Engineer: The target is an HD domain-containing protein from Bacillaceae, possibly just one domain of it. Its site is a mostly helical surface of mixed hydrophobic and polar residues.

The target sequence is: MANEQVLTAQQVIDKAREYLSAEHIQFIERAYEYAENAHKEQYRKSGEPYIIHPIQVAGILVDLEMDPSTIAGGFLHDVVEDTDVTLQDLKRAF

The starting design, an 89-residue minibinder, is: QSEVEYLLLNIELVSILIDSIKEVEKLAKEYSADELKKKMHEKVAEEIKKLINSFDLEEKDKKEYYEKWLKAMFEVLDKKIDEVMEKLQ

This is the structural model for those sequences.
Amino acid sequence: MANEQVLTAQQVIDKAREYLSAEHIQFIERAYEYAENAHKEQYRKSGEPYIIHPIQVAGILVDLEMDPSTIAGGFLHDVVEDTDVTLQDLKRAF
Amino acid sequence: QSEVEYLLLNIELVSILIDSIKEVEKLAKEYSADELKKKMHEKVAEEIKKLINSFDLEEKDKKEYYEKWLKAMFEVLDKKIDEVMEKLQ
Repeated sequence: MANEQVLTAQQVIDKAREYLSAEHIQFIERAYEYAENAHKEQYRKSGEPYIIHPIQVAGILVDLEMDPSTIAGGFLHDVVEDTDVTLQDLKRAF
Repeated sequence: QSEVEYLLLNIELVSILIDSIKEVEKLAKEYSADELKKKMHEKVAEEIKKLINSFDLEEKDKKEYYEKWLKAMFEVLDKKIDEVMEKLQ
């Protein structure tokens, strides 16, 4: 996967769909949507939406054909540290 | 419950992976590819082991997670090291 292309969440999820069940994909989609909402007013120094970073991380994990919980972890890994979301919020949501 | 605990563990393991990728970029000019791979393999193996052992999991699960993540970390980091070294030419 080239660093020169902007990866989309749909591309990541479509690749995961090749080896995961629909139920597992729904779980991953929940994690993505949660992360997107938590980061929605955050931007990188370049002006791009912050959600680009979690998408790239999840892409790495899907390329390795990791399990759904790991991919969800990729989407969510900065949510507690970089947003108002707490660990208790995550535990309640998932 | 256990599903949530695995999610939290995976969040931390992903953080180790990302920090290690950044470290490769910082160190690439200071080491050969083989030296950097060895350095990063030793570093992440210790960090992964410490993290997984800090979670309240059965020993079978700890062993399974360690082996899975070690393989994944080595694969990603070796590829990243090769890419960075190629660009330095």

How do they meet?

Analyst: Every structure and binding outcome here is a computational prediction, and none comes from an assay. The binder's first helix lays Val4, Leu7, Leu8, Ile11, Val14 and Ile18 along the site, while its Asn10 hydrogen-bonds to target Ser69 and Thr70. The third helix covers target Ile60, Leu64 and Met66. Each round edits the parent sequence, meaning the best design so far, and is judged against it.

Engineer: What does Leu17Glu do in the binder's first helix?

Analyst: Leu17 only grazes target Leu61. The edit is strongly disfavored by the calculation and is dropped. The model cannot place this variant reliably, so there are no new contacts to read. Glutamate may put a charge in hydrophobic surroundings or disturb the binder's own fold.

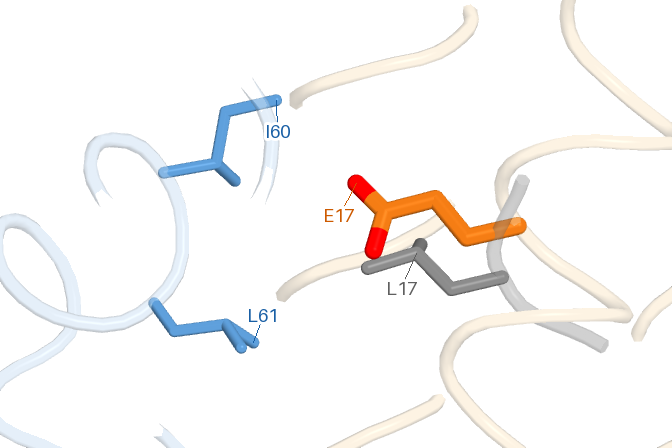
Leu17Glu is shown with the old side chain in gray, the new one in orange, and target Ile60 and Leu61 in blue. Dashes in these pictures mark polar contacts in a single prediction; a bond that most other predictions lack is treated as absent in the text.

Engineer: What about Leu7Ile, in the same helix?

Analyst: Leu7 rests against target Ala72, Leu76 and Phe94. The variant ranks about level with the parent sequence, so leucine stays. Isoleucine keeps Phe94 but exchanges the other two for target Phe27. Moving the side chain's branch point seems to trade one hydrophobic fit for a comparable one.

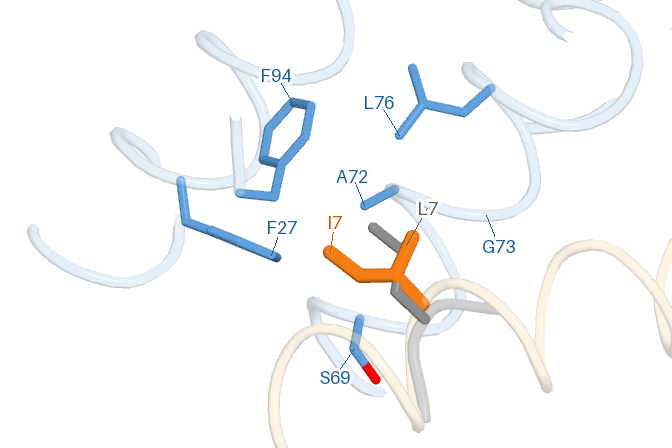
Leu7Ile is shown among target Phe27, Ser69, Ala72, Gly73, Leu76 and Phe94.

Engineer: And Tyr6Thr, next door?

Analyst: Tyr6 makes only glancing contact with target Ser69. Predicted binding is essentially unchanged, and the edit is not kept. Threonine brushes the same serine, which suggests that the aromatic ring adds little to the interface.

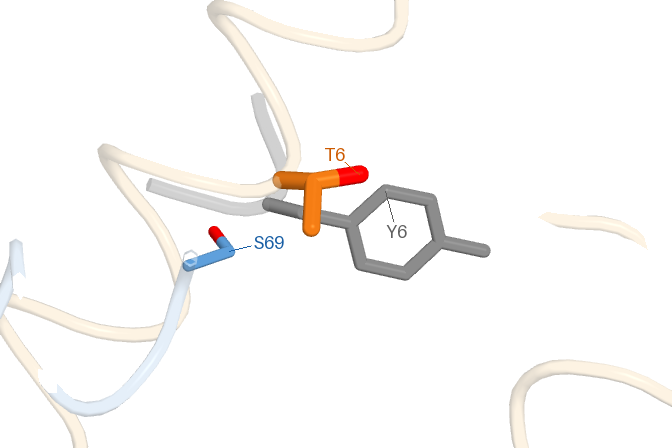
Tyr6Thr is shown beside target Ser69.

Engineer: How does Glu3Asp fare, near the start of that helix?

Analyst: Glu3 has no lasting contact with the target. The edit is expected neither to help nor to hurt, so glutamate remains. Aspartate also stays clear, and shortening the side chain while keeping its charge probably changes little that the target encounters.

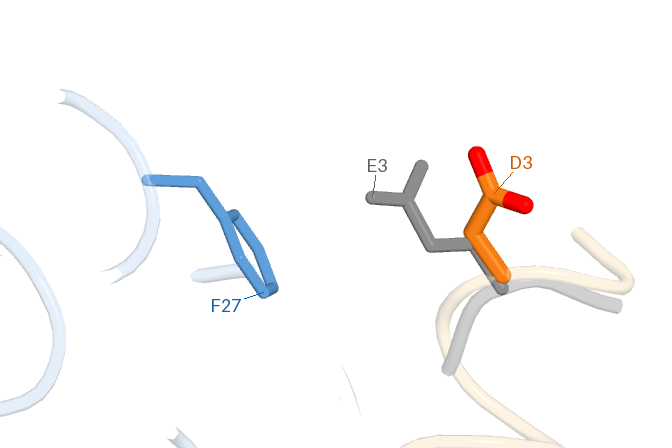
Glu3Asp is shown with target Phe27.

Engineer: What happens with Leu7Met?

Analyst: It replaces the leucine lying against target Ala72, Leu76 and Phe94. The result is a poorer predicted binder, which is set aside. Methionine retains Leu76 and Phe94 but loses Ala72. Isoleucine loses that contact too, without penalty, so the likelier explanation is that a flexible, unbranched chain fills this space less well than a compact, branched one.

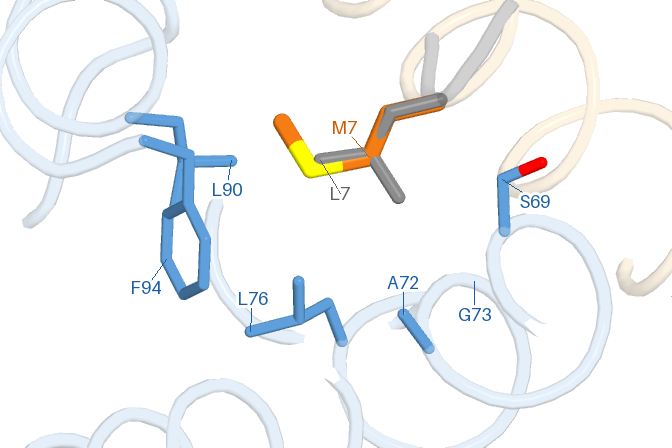
Leu7Met is shown with nearby target residues, including Ala72, Leu76 and Phe94.

Engineer: And Ile11Met, a turn farther along?

Analyst: Ile11 touches target Gly73, Leu76 and His77. This variant ranks far higher and becomes the parent sequence. Methionine keeps those partners and also reaches target Leu90. Its longer, unbranched side chain probably fills hydrophobic space that isoleucine cannot reach.

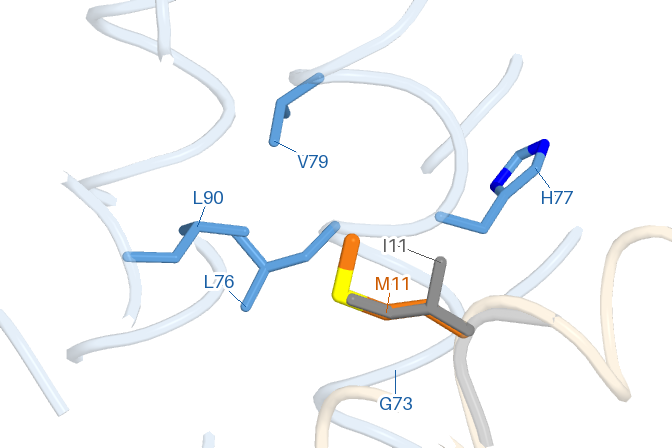
Ile11Met is shown among target Gly73, Leu76, His77, Val79 and Leu90.

Engineer: What does Val76Ile do in the binder's third helix?

Analyst: In this parent sequence, binder Val76 sits against target Leu64. The calculation has no real preference, so valine stays. Isoleucine touches target Ile60 as well as Leu64, but the extra hydrophobic contact apparently adds too little to matter.

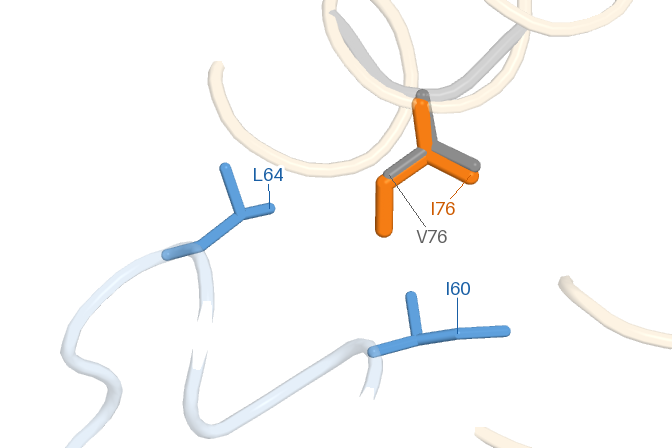
Val76Ile is shown beside target Ile60 and Leu64.

Engineer: Back in the first helix, what about Val4Met?

Analyst: Val4 leans on target Lys91. The variant is about as likely to bind, by the model, and is not carried forward. Methionine keeps Lys91 and adds target Phe94. At this end of the interface, the added contact may only repay the cost of holding a flexible chain still.

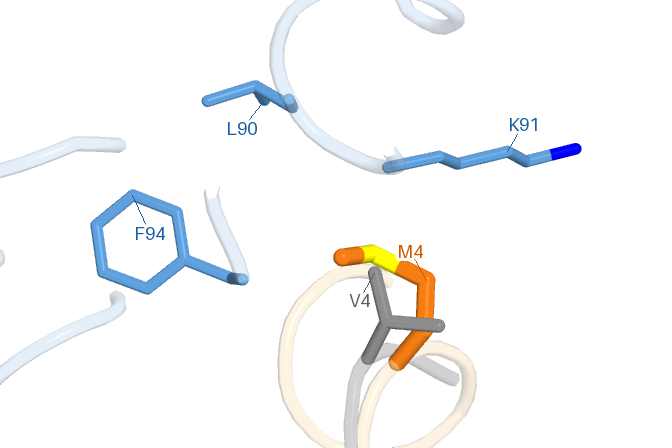
Val4Met is shown with target Leu90, Lys91 and Phe94.

Engineer: Glu3Ala removes a charge. How does that round go?

Analyst: Binder Glu3 still has no regular partner on the target. The ranking hardly moves, and the parent sequence stands. Alanine finds no partner either. Together with the aspartate result, this suggests that neither length nor negative charge matters much here.

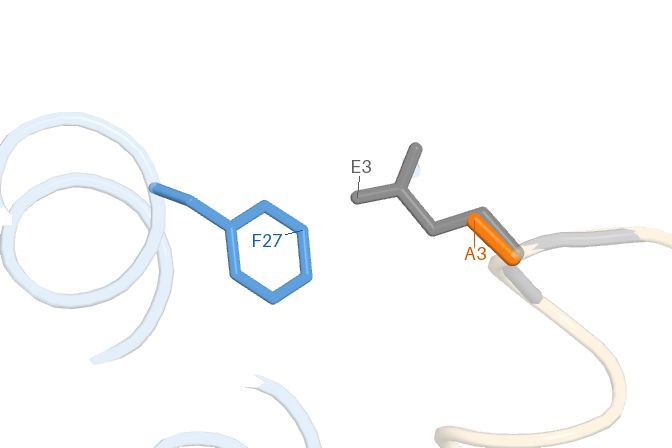
Glu3Ala is shown with target Phe27.

Engineer: What does Leu7Met do now that the binder carries Met11?

Analyst: Leu7 still contacts target Ala72, Leu76 and Phe94. The edit is expected to hurt greatly, so leucine is retained. Met7 touches target Leu76, Leu90 and Phe94 but not Ala72, while binder Asn10 gains a hydrogen bond to the backbone of target Ser69. Those gains apparently cannot replace the fit of a branched side chain. The two methionines might also crowd each other near Leu90, though the contacts do not establish that.

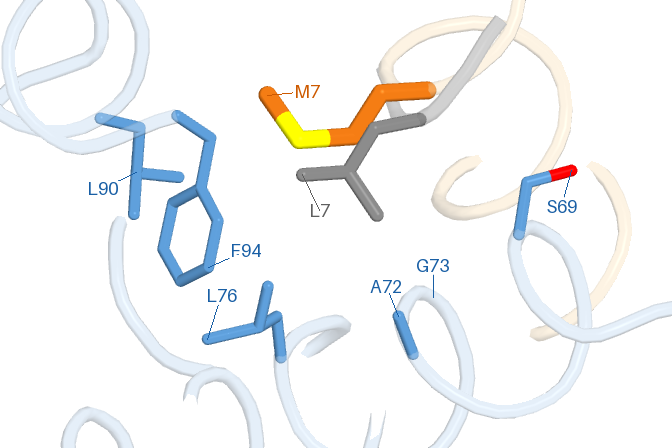
Leu7Met is shown with nearby target residues, including Ser69, Ala72, Leu76, Leu90 and Phe94.

Engineer: And Met11Thr?

Analyst: Binder Met11 spans target Gly73, Leu76, His77 and Leu90. Threonine makes a far poorer predicted binder, and methionine stays. The new residue holds the first three contacts but falls short of Leu90, as isoleucine does. That supports the idea that reach matters here, although threonine's polarity and weaker tendency to form helices may also contribute.

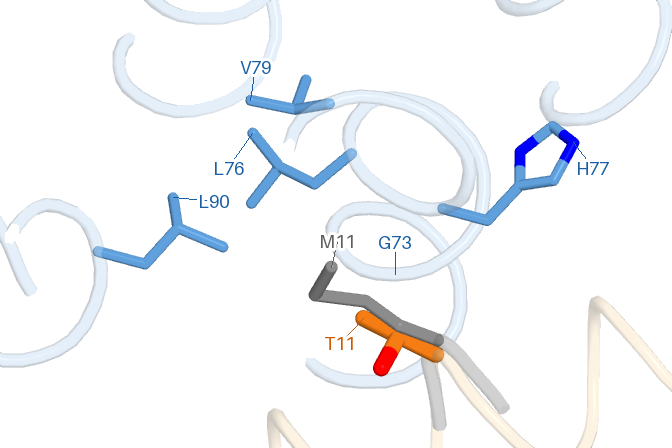
Met11Thr is shown among target Gly73, Leu76, His77, Val79 and Leu90.

Engineer: What comes of Ile18Val, farther down the first helix?

Analyst: Ile18 lies against target Val57. The edit is favored by the calculation and joins Met11 in the parent sequence. Although smaller, valine keeps Val57 and adds target His53 and His77. Losing a methyl group may let this part of the helix settle closer to the target while remaining hydrophobic.

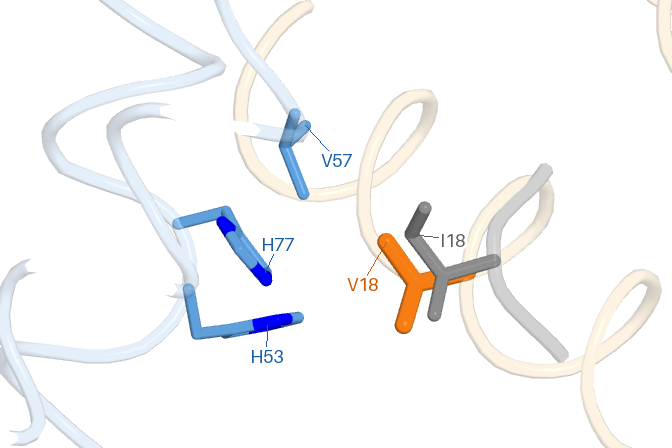
Ile18Val is shown with target His53, Val57 and His77.

Engineer: How about Ser15Lys, a turn back?

Analyst: Ser15 just skims target His77. The variant ranks about the same, so serine is kept. Lysine makes fuller contact with His77, while binder Val18 loses its own contact with that histidine. The gain and the loss may cancel.

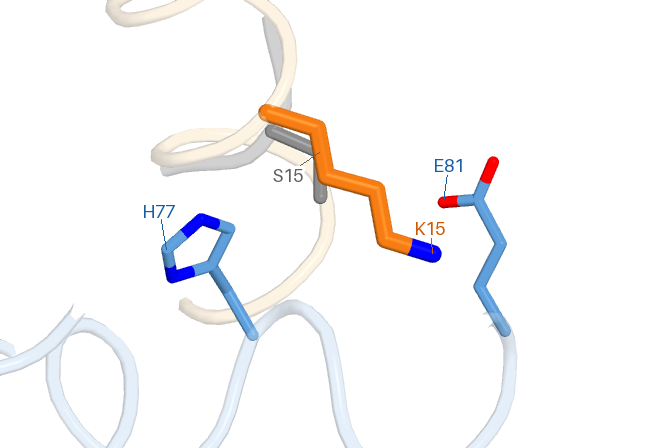
Ser15Lys is shown beside target His77 and Glu81.

Engineer: What does Leu7Pro do?

Analyst: Binder Leu7 is nestled among target Ala72, Leu76 and Phe94. With proline, the design is far less likely to bind, by the model, and the edit is discarded. Pro7 makes no consistent contact with the target. Binder Val4 also loses target Lys91, and binder Asn10 loses its hydrogen bond to target Thr70. Proline lacks the backbone amide hydrogen that helices rely on, so it probably distorts this stretch, which would explain losses on both sides of the edit.

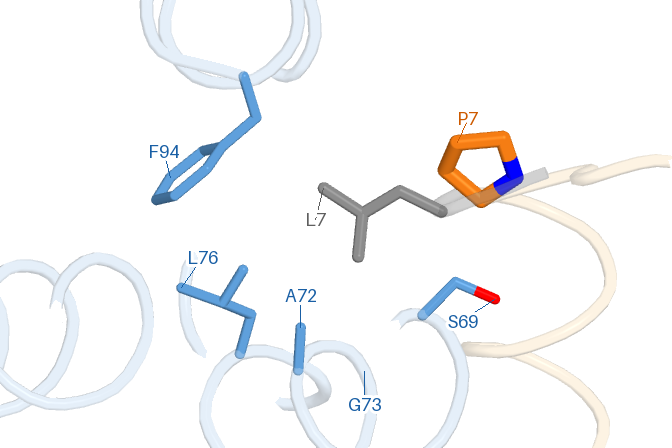
Leu7Pro is shown among target Ser69, Ala72, Gly73, Leu76 and Phe94.

Engineer: And Asn53Glu, in the binder's second helix?

Analyst: Asn53 sits away from the target. The calculation is indifferent to the edit, and the parent sequence is unchanged. Glutamate is likewise out of reach, so its charge presumably has little bearing on the interface.

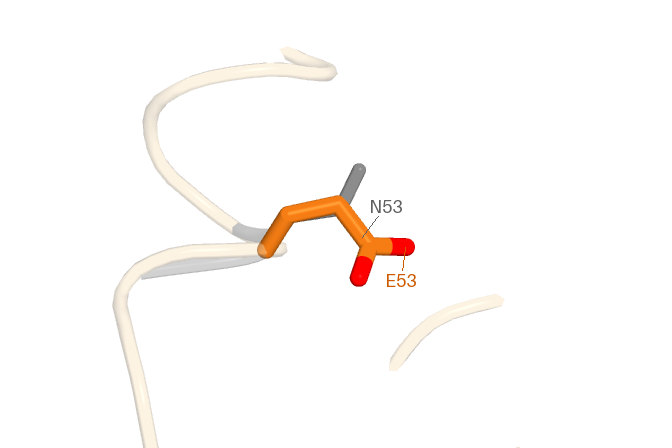
Asn53Glu is shown with no target residue close enough to draw.

Engineer: How does Val76Ile fare with Val18 in place?

Analyst: Binder Val76 now touches both Ile60 and Leu64 on the target. The variant is a comparable predicted binder, and valine again stays. Isoleucine meets the same two residues, so this patch seems to accept either branched hydrophobic side chain.

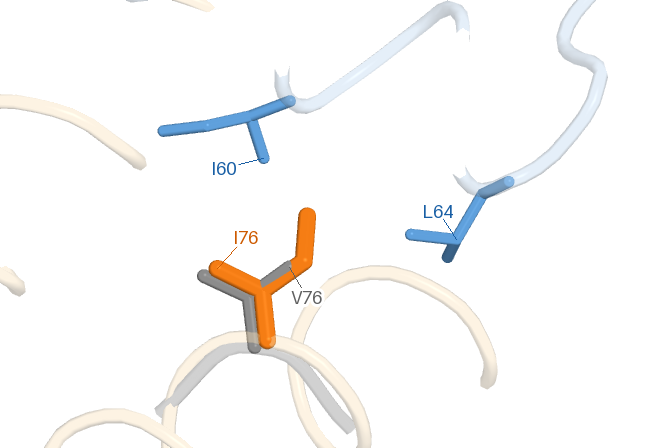
Val76Ile is shown beside target Ile60 and Leu64.

Engineer: And Val4Met on this parent sequence?

Analyst: Here binder Val4 contacts target Lys91 and Phe94. The edit is expected to make little difference and is not adopted. Methionine has the same partners, suggesting that extra length offers nothing valine does not already supply.

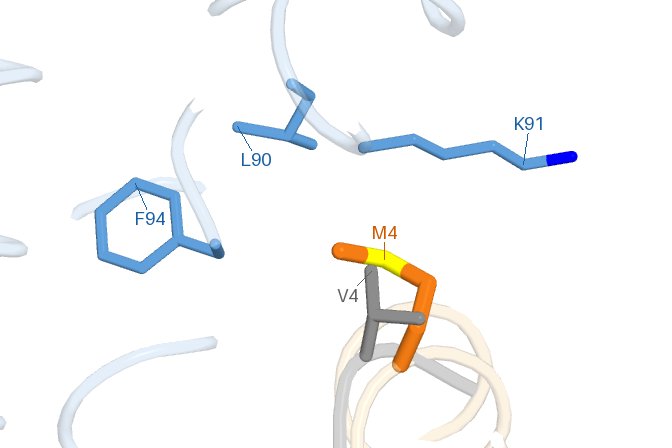
Val4Met is shown with target Leu90, Lys91 and Phe94.

Engineer: Which design comes out best overall?

Analyst: The one carrying Ile11Met and Ile18Val. It ranks far higher than the starting design, and its interface is predicted with confidence.

Its sequence is: QSEVEYLLLNMELVSILVDSIKEVEKLAKEYSADELKKKMHEKVAEEIKKLINSFDLEEKDKKEYYEKWLKAMFEVLDKKIDEVMEKLQ

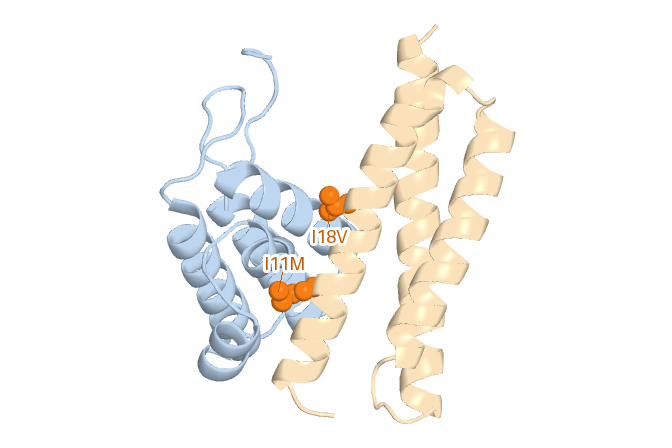
The whole final complex is shown with the target in pale blue, the binder in pale orange, and the side chains from Ile11Met and Ile18Val as orange spheres.

Engineer: So what does this target want from a binder?

Analyst: The predictions favor a hydrophobic stripe on the binder's first helix, with each side chain sized to its place. Position 11 does best with long, flexible methionine, which reaches target Leu90. Position 18 prefers valine to the larger isoleucine beside target His53, Val57 and His77. Position 7 suits a branched leucine or isoleucine against target Phe94. Other places are more forgiving: binder position 4 takes valine or methionine, and position 76 takes valine or isoleucine.

The modelled interface also includes binder Asn10 hydrogen-bonding to target Ser69 and Thr70, Leu8 against target Leu87, and Val14 against target Gly74 and His77. On the binder's third helix, Lys68, Trp69 and Ala72 gather around target Met66, Lys68 forms a salt bridge with target Asp67, and Glu75 touches target Leu64. No round edits these positions, so their preferences remain open.

The calculations disfavor methionine or proline at binder position 7, shorter side chains such as threonine or isoleucine at 11, and glutamate at 17, even though the leucine there hardly meets the target. The edits at 3, 6, 15 and 53 make little predicted difference. An added contact does not by itself make a better predicted binder, and what appears to count is how well each side chain fits its part of the site.